A surface that mixes exposed hydrocarbon with charged and polar groups poses a double problem: a binder must cover the greasy parts while repaying the polar ones for the water they lose. The site studied here, on a DUF4160 domain-containing protein from Alphaproteobacteria, was of this kind. Its helical part displayed aromatic rings beside an arginine and several amides, and the neighboring loops carried prolines and carboxylates.

The target sequence was: MPTVAWILGYAIVFFFEDHAPPHFHVRGKGVEAKFDLAELTLVEIKGQLRPAEIRAIRDWARRHLPALYRAWNMVQDGETPPRIGG

The starting antibody Fv was: VH: EVQLVESGGDLVKPGGSLKLSCAASRFTLSSYTMSWVRQTPDKRLEWVATIKPKGGATYYPDSVKGRFTISRDNAKNTLYLQMSSLRSEDTAMYYCARSKNNLMDYWGQGTSVTVSS VL: DVVMTQTPLSLPVSLGDQASISCRSSQSLLYSSDDSELHWYLQKPGQSPKVLMYKASNRFSGVSDRFSGSGSGTDFTLKISRVEAEDLGVYFCSQLLMHPPTFGAGTKLELK

Modelled complex:
Amino acid sequence: MPTVAWILGYAIVFFFEDHAPPHFHVRGKGVEAKFDLAELTLVEIKGQLRPAEIRAIRDWARRHLPALYRAWNMVQDGETPPRIGG
Amino acid sequence: EVQLVESGGDLVKPGGSLKLSCAASRFTLSSYTMSWVRQTPDKRLEWVATIKPKGGATYYPDSVKGRFTISRDNAKNTLYLQMSSLRSEDTAMYYCARSKNNLMDYWGQGTSVTVSS
Amino acid sequence: DVVMTQTPLSLPVSLGDQASISCRSSQSLLYSSDDSELHWYLQKPGQSPKVLMYKASNRFSGVSDRFSGSGSGTDFTLKISRVEAEDLGVYFCSQLLMHPPTFGAGTKLELK
């Protein structure tokens, strides 16, 4: 379960052998959330993220979208992705 | 040297079905991301289907989703594309391709599919 | 979808000319400070596409040093320093990084 970044104290995480569509997970502070990569939509959540936190995560993800897709592709191939800025 | 050989292309009527094969040599097909890419008569390249290694997750564009199925037979080291409900716009040369590190590094020679009344 | 735009679509040349082909992506392909996931393929007449350049500037094995690639993010260029007959065909840029994989429309390098 590689962590590629920390944003506002949340870990940005990818799971090996995860299913399409491409997505990343946000974990921490009692939150487990899932964002797709295609539109950066919050598609699943346990716990709460404040609207400002959602905007910050989405803005960061938009700036790093190629790296996030690369990380998704790497974990689907069983490889550990590198850290992404942040 | 890696080799990919497609077969099964044919002339079919609209609404028909066809199964394409891609025999792989000198590498283990199930260890790589494998794709089908078609080249339409105007020479444009269009991605059609992908199967990931190991867990075998599959991906399709909306244009073929629900009509085409990518699969593989690990024992035969062979990739397949099952096509159904074929339309005239599916007319193309169909290539199988191997991917590594987000690069389609080897392509087969192609097999021709024509969908015509 | 990431749209890949190539210019020109046809490039007539004489043997020995320098040639330049442009590719622009609708979204950045820059995945690290120095690396963009942009690839070039050459399809010679009667053949399937073959990889020519990967990650914008890296020549694939066996590719002549007459080919060079440059650019980053959204704007990329492929150059041929001296065109030879074996270079004729259609050049495609592509990205497989962002779903779905997409290709440029191709640039046909052909004799005047």

Residues are numbered sequentially along each chain, not by an antibody convention. All structures were computed, and each mutation's effect was judged from how a model rated the interface, not from measurement.

At the outset, the light-chain loops L1 and L3 lay against the target's Pro66, Ala67, Tyr69 and Arg70, and both chains hydrogen-bonded to its Asn73. Heavy-chain Lys52 and Tyr59, in loop H2, met target Gln76 and Ala20, respectively. Each step was made on the parent, the leading design at that point.

The first step put phenylalanine in place of heavy-chain Lys100, with glutamate in place of light-chain Tyr31 and asparagines in place of light-chain Ser36 and Glu37. Tyr31 had rested on target Pro66, Ala67 and Arg70, Glu37 had grazed Arg70, and the others had no lasting contact. Predicted affinity fell. The model found no dependable binding mode, and the four mutations could not be judged separately.

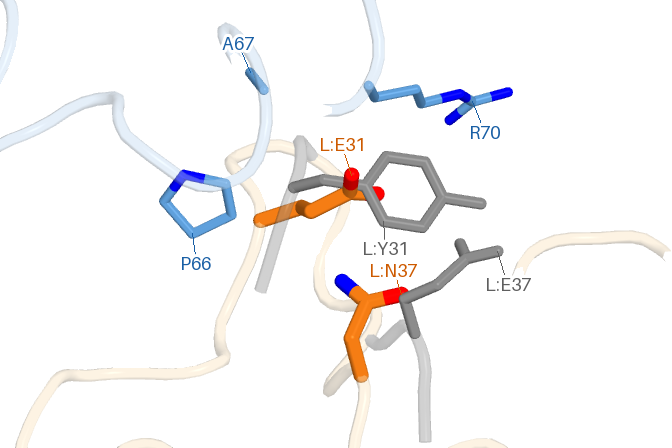
Glutamate in place of light-chain Tyr31 and asparagine in place of Glu37, by target Pro66, Ala67 and Arg70, with old side chains gray, new ones orange and target residues blue. Each close-up shows one of several predicted models, with close polar atoms joined by dashes; the discussion ignores those that don't recur across predictions.

Next came arginine in place of light-chain Ser28, which had brushed target Pro66, and glutamine in place of light-chain Met98, which had lain against target Tyr69. The pair came out behind in the prediction, with its placement uncertain. An amide may have covered the aromatic ring less well than methionine, although the arginine could also have been responsible.

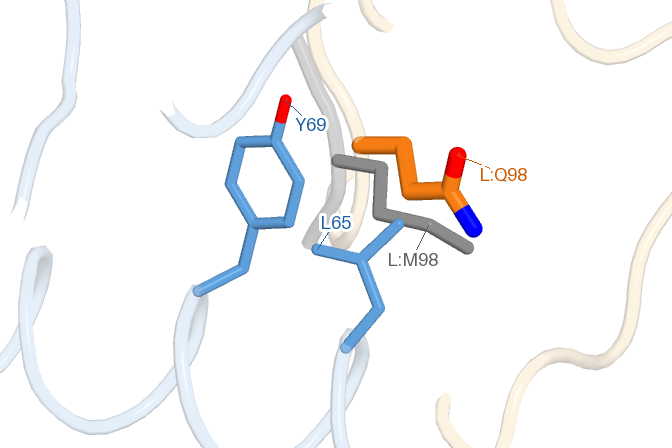
Glutamine in place of light-chain Met98, overlaid on the parent's pose by target Leu65 and Tyr69.

The third step placed histidine in place of heavy-chain Asn102, the H3 residue hydrogen-bonded to target Asn73. It also put phenylalanine, isoleucine and arginine in place of light-chain Ser28, Leu29 and Tyr31, all near target Pro66. Predicted affinity dropped, and no reliable complex emerged. Repulsion between the new arginine and target Arg70 was one possible cause among several.

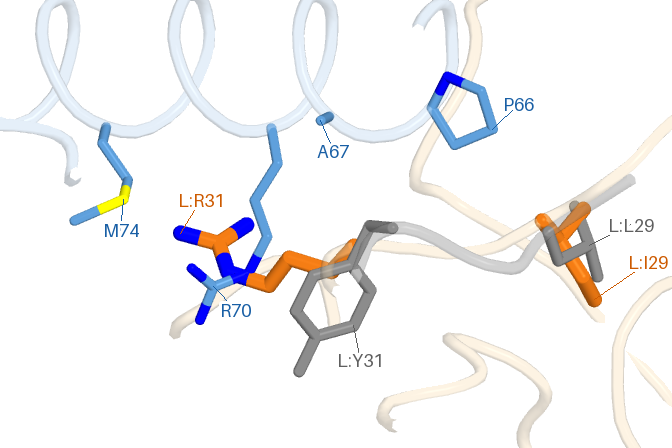
Arginine and isoleucine in place of light-chain Tyr31 and Leu29, overlaid on the parent's pose by target Pro66, Ala67, Arg70 and Met74.

Leucine in place of light-chain His99 altered an L3 residue that had only skimmed target Tyr69. This variant finished behind the parent in the prediction and could not be placed with confidence. So faint an original contact did not explain the loss.

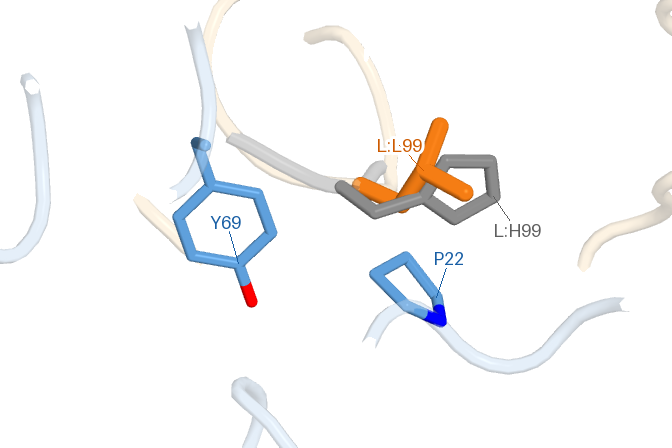
Leucine in place of light-chain His99, overlaid on the parent's pose by target Pro22 and Tyr69.

Valine in place of light-chain Leu97 shortened a side chain seated among target Pro66, Tyr69 and Arg70, at a position that made a backbone hydrogen bond to Asn73. Predicted affinity fell, leaving the binding mode unresolved. With these particular neighbors, valine may have filled the space less completely.

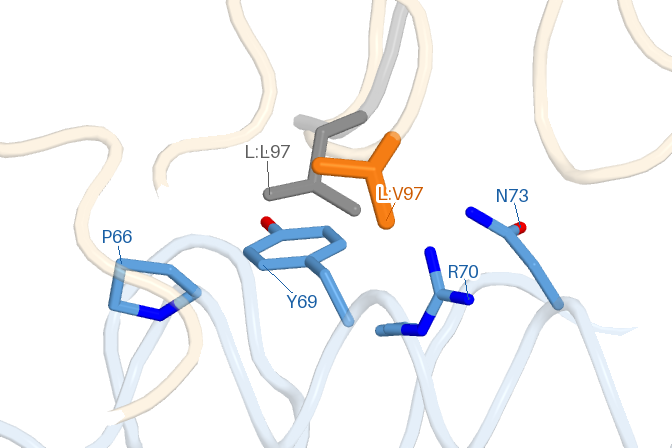
Valine in place of light-chain Leu97, by target Pro66, Tyr69, Arg70 and Asn73.

The sixth step combined asparagine in place of light-chain Tyr31, the cover for target Pro66, Ala67 and Arg70, with proline in place of light-chain Leu96, at the fringe of target Asn73. The prediction put it behind, without a trustworthy pose. Lost packing or a proline-distorted L3 backbone could each have accounted for this.

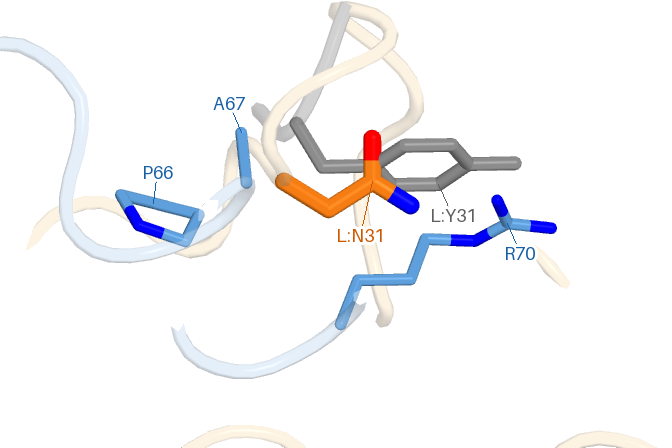
Asparagine in place of light-chain Tyr31, overlaid on the parent's pose by target Pro66, Ala67 and Arg70.

Phenylalanine in place of light-chain Tyr31 kept the ring over that same patch and removed only the hydroxyl. Predicted affinity declined, and the model settled on no convincing arrangement. The hydroxyl apparently mattered, although it had shown no hydrogen bond to the target.

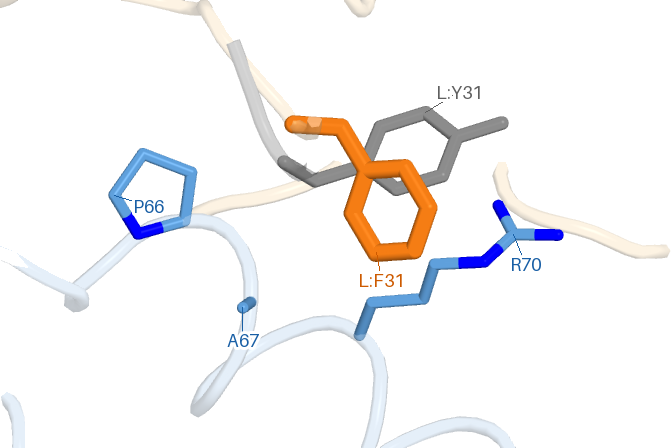
Phenylalanine in place of light-chain Tyr31, by target Pro66, Ala67 and Arg70.

Isoleucine in place of heavy-chain Asn102 removed an amide that had both touched and hydrogen-bonded to target Asn73. Predicted affinity stayed about level, and the parent was retained. Isoleucine still leaned on Asn73, suggesting that nonpolar contact could roughly offset the missing bond.

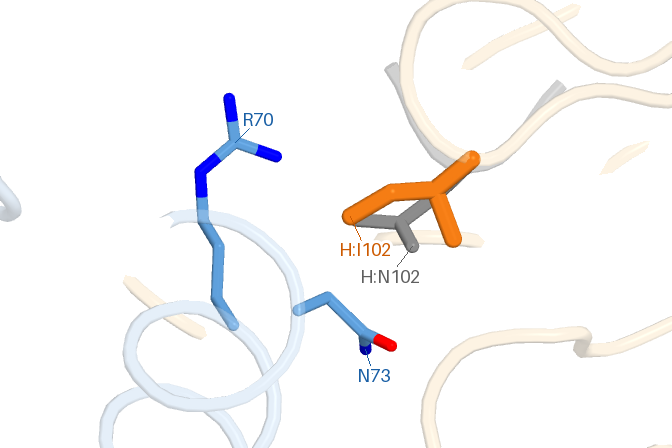
Isoleucine in place of heavy-chain Asn102, by target Arg70 and Asn73.

The ninth step introduced asparagine in place of heavy-chain Gly55, in H2, and alanine in place of light-chain Ser33, in L1. Neither old residue had held a steady contact. Predicted affinity rose, and this design became the parent. Asn55 lightly touched target Glu17, Asp18, His19 and Gln76, while Ala33 remained out of contact. A neutral amide plausibly suited that acidic loop, though neither mutation was tested alone.

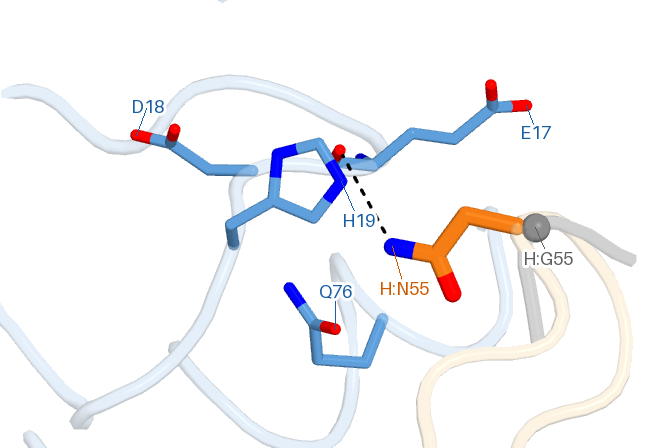
Asparagine in place of heavy-chain Gly55, by target Glu17, Asp18, His19 and Gln76.

Valine in place of light-chain Leu29, at the edge of target Pro66, accompanied tyrosine in place of light-chain Met98, which now covered Pro66 and Tyr69. The prediction was essentially unchanged, so the parent stood. Val29 still grazed Pro66, and Tyr98 packed only on Tyr69. Heavy-chain Lys52 traded its contact with target Gln76 for a salt bridge to Asp77, and heavy-chain Asn102 lost its packing on target Asn73. Gains and losses seemed to cancel.

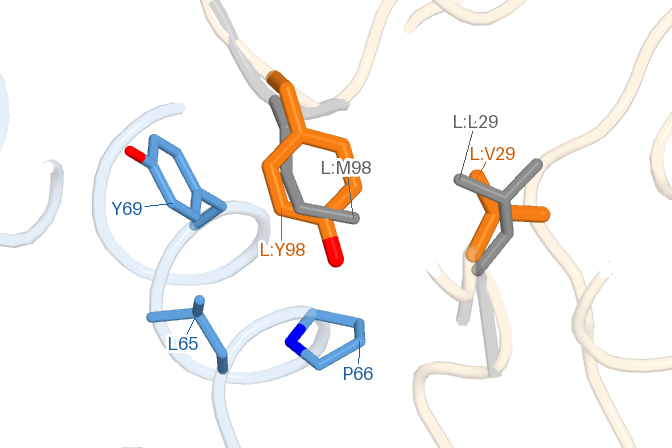
Tyrosine and valine in place of light-chain Met98 and Leu29, by target Leu65, Pro66 and Tyr69.

The eleventh step put tyrosine in place of heavy-chain Asn102, and tyrosine, tryptophan and threonine in place of light-chain Leu97, Met98 and His99. Between them, the old residues had engaged target Pro66, Tyr69, Arg70 and Asn73. Predicted affinity fell steeply, and no credible complex remained. Three large rings may have overcrowded the helix face.

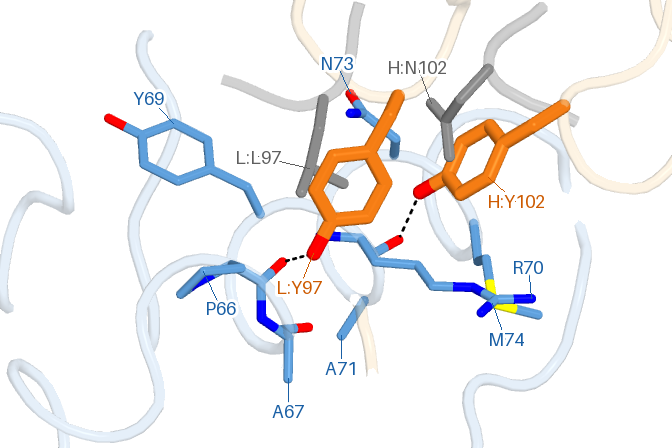
Tyrosines in place of light-chain Leu97 and heavy-chain Asn102, by target Pro66, Tyr69, Arg70, Asn73 and their neighbors.

Histidine, leucine and alanine were then put in place of heavy-chain Asn55, Tyr59 and Asn101, with phenylalanine in place of light-chain Tyr31. Asn55 had skirted the target's acidic loop, Tyr59 had rested on Ala20, Asn101 had brushed Glu79, and Tyr31 had covered the Pro66 patch. The set came out behind in the prediction, with no firm pose. Phe31 had already been unfavorable alone, so little could be concluded about the others.

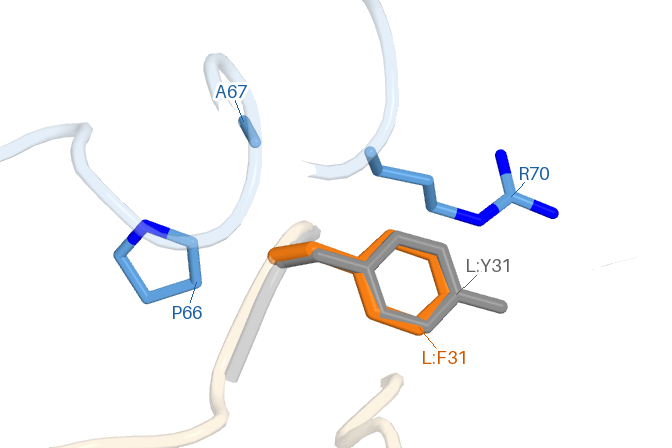
Phenylalanine in place of light-chain Tyr31, by target Pro66, Ala67 and Arg70.

Lysine in place of heavy-chain Tyr59 was paired with histidine in place of heavy-chain Asn102, altering the contacts with target Ala20 and Asn73. A large fall in predicted affinity followed, and the binding mode became uncertain. A flexible cation may have been a poor substitute for a ring lying on alanine, but the histidine's share was unknown.

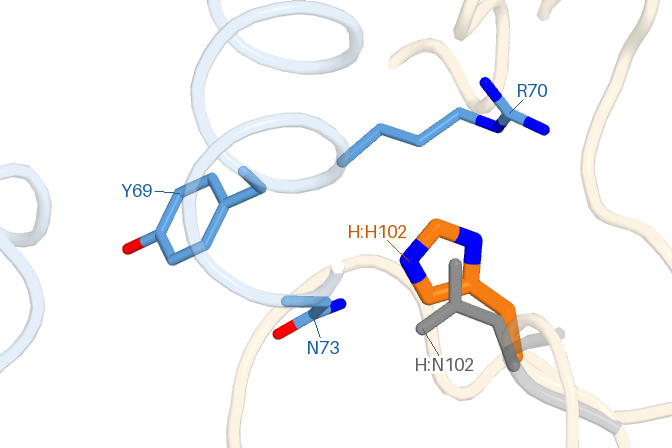
Histidine in place of heavy-chain Asn102, overlaid on the parent's pose by target Tyr69, Arg70 and Asn73.

The fourteenth step shrank two side chains, with serine in place of heavy-chain Asn55 and alanine in place of light-chain Leu29. Their contacts, around target Asp18 and at Pro66 respectively, had been slight. The variant came out far behind in the prediction and lacked a reliable placement. Serine may have fallen short of the target loop, or alanine may have left L1 poorly supported.

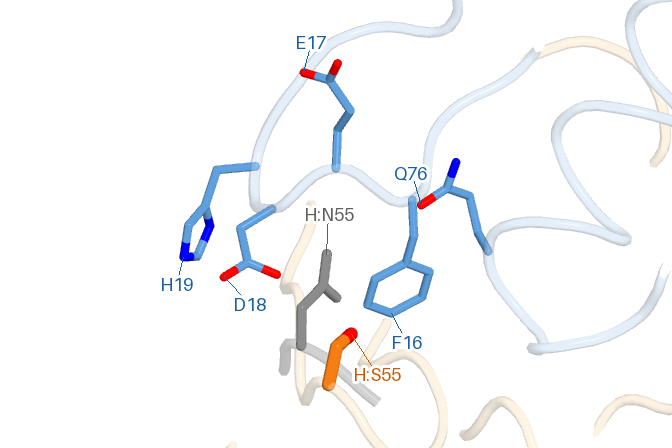
Serine in place of heavy-chain Asn55, by target Phe16, Glu17, Asp18, His19 and Gln76.

Isoleucine in place of heavy-chain Asn102 was tried again, removing the same hydrogen bond to target Asn73 from a parent now carrying heavy-chain Asn55 and light-chain Ala33. Predicted affinity rose, and the mutation was kept. Ile102 packed on target Arg70 as well as Asn73. Heavy-chain Lys52 gained contact with target Trp72 and a hydrogen bond to Asn73, and heavy-chain Tyr59 bonded to the backbone of target Ala20. Isoleucine could probably afford to be nonpolar because lysine now supplied a partner for Asn73.

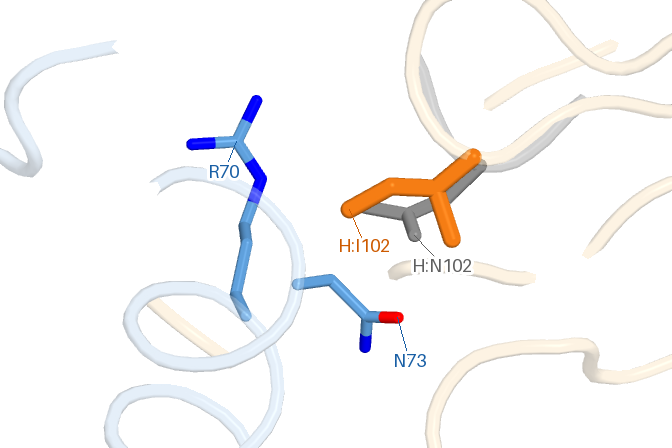
Isoleucine in place of heavy-chain Asn102, by target Arg70 and Asn73.

The sixteenth step put threonine, valine, phenylalanine and leucine in place of light-chain Tyr31, Leu97, Met98 and His99. The first three had covered the target helix from Pro66 to Arg70, while His99 by now lay on target Pro22 and Trp72. The combination came out ahead in the prediction and became the parent.

Thr31 preserved tyrosine's contacts and also carried a hydroxyl. Val97 let go of target Arg70 but kept its backbone bond, Phe98 extended to target Leu65, and Leu99 retained Pro22 but not Trp72. Heavy-chain Asn55 settled against target Asp18. Val97 and Leu99 had each lost ground alone, so their value apparently depended on the surrounding residues, and no single mutation could take the credit.

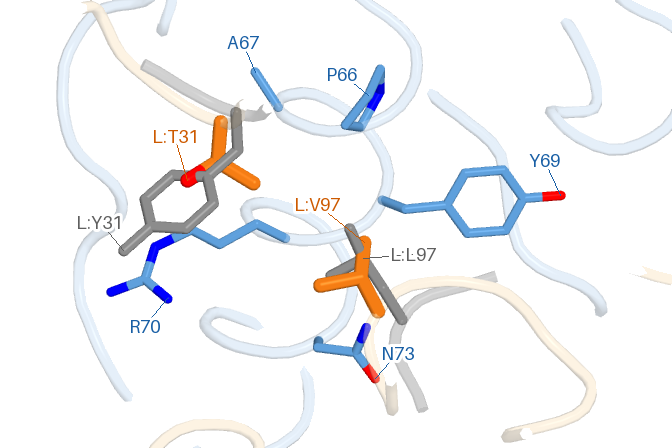
Valine and threonine in place of light-chain Leu97 and Tyr31, by target Pro66, Ala67, Tyr69, Arg70 and Asn73.

Threonine in place of light-chain Ser32 added a methyl group to an L1 residue with no persistent target contact. Predicted affinity hardly moved, and the mutation was not kept. Thr32 also stayed clear of the target, which probably explained the indifference, although heavy-chain Pro53 picked up a contact with target Asp77.

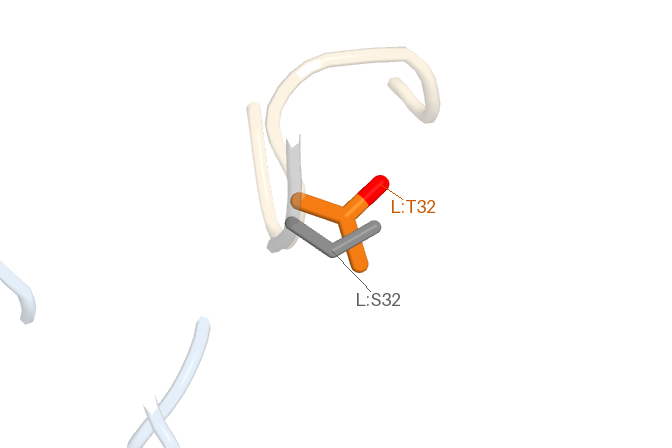
Threonine in place of light-chain Ser32, with no target residue near enough to draw.

Glutamate in place of light-chain Leu96 brought a charge to a position only marginally in touch with target Asn73. The prediction put this variant ahead, and it was adopted. Glu96 was just as peripheral, while neighboring Val97 shifted its packing from target Pro66 to Arg70. These contacts did not clearly explain the gain.

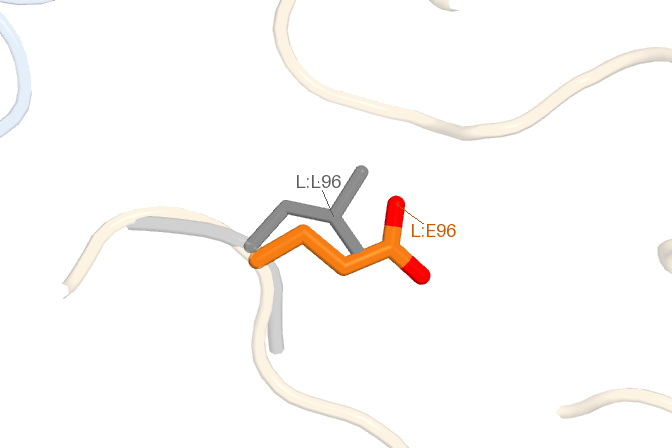
Glutamate in place of light-chain Leu96, with no target residue near enough to draw.

That design was the best overall, far ahead of the start in the prediction and with a confidently modelled interface. It carried heavy-chain Asn55 and Ile102, and light-chain Thr31, Ala33, Glu96, Val97, Phe98 and Leu99.

Its sequence was: VH: EVQLVESGGDLVKPGGSLKLSCAASRFTLSSYTMSWVRQTPDKRLEWVATIKPKNGATYYPDSVKGRFTISRDNAKNTLYLQMSSLRSEDTAMYYCARSKNILMDYWGQGTSVTVSS VL: DVVMTQTPLSLPVSLGDQASISCRSSQSLLTSADDSELHWYLQKPGQSPKVLMYKASNRFSGVSDRFSGSGSGTDFTLKISRVEAEDLGVYFCSQEVFLPPTFGAGTKLELK

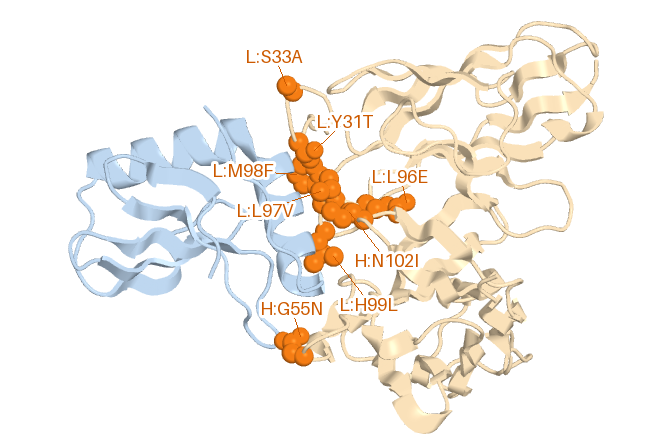
The whole final complex, with the target pale blue, the binder pale orange and side chains that differ from the start as orange spheres.

For this target, the predictions favored a mostly nonpolar cover for the helix, bordered by polar partners. In the light chain, that meant a hydroxyl-bearing residue at 31 over target Pro66, Ala67 and Arg70, a compact aliphatic residue at 97 against Tyr69 and Arg70, phenylalanine at 98 across Leu65, Pro66 and Tyr69, and leucine at 99 on Pro22, adopted as a group. Heavy-chain Ile102 completed the cover. Target Asn73 was hydrogen-bonded through the backbone at light-chain 97 and by heavy-chain Lys52, which also lay on target Trp72 and Gln76.

At the border, heavy-chain Asn55 and Tyr59 bonded to the target backbone at Glu17 and Ala20, heavy-chain Thr33 bonded to target Asp77, and heavy-chain Lys54 rested on target Phe16 and Gly78. Light-chain Glu37 formed a salt bridge with target Arg70, though light-chain Lys55 remained a nearby like charge. Glutamate was preferred to leucine at light-chain 96, for unclear reasons.

The predictions disfavored phenylalanine at light-chain 31 and, on the weaker evidence of combined mutations, charge at that position, several bulky rings at once against the helix, and the replacement of heavy-chain Asn55 or Tyr59. They also favored judging mutations in context, since residues that were neutral or harmful on one parent belonged to the best design on another.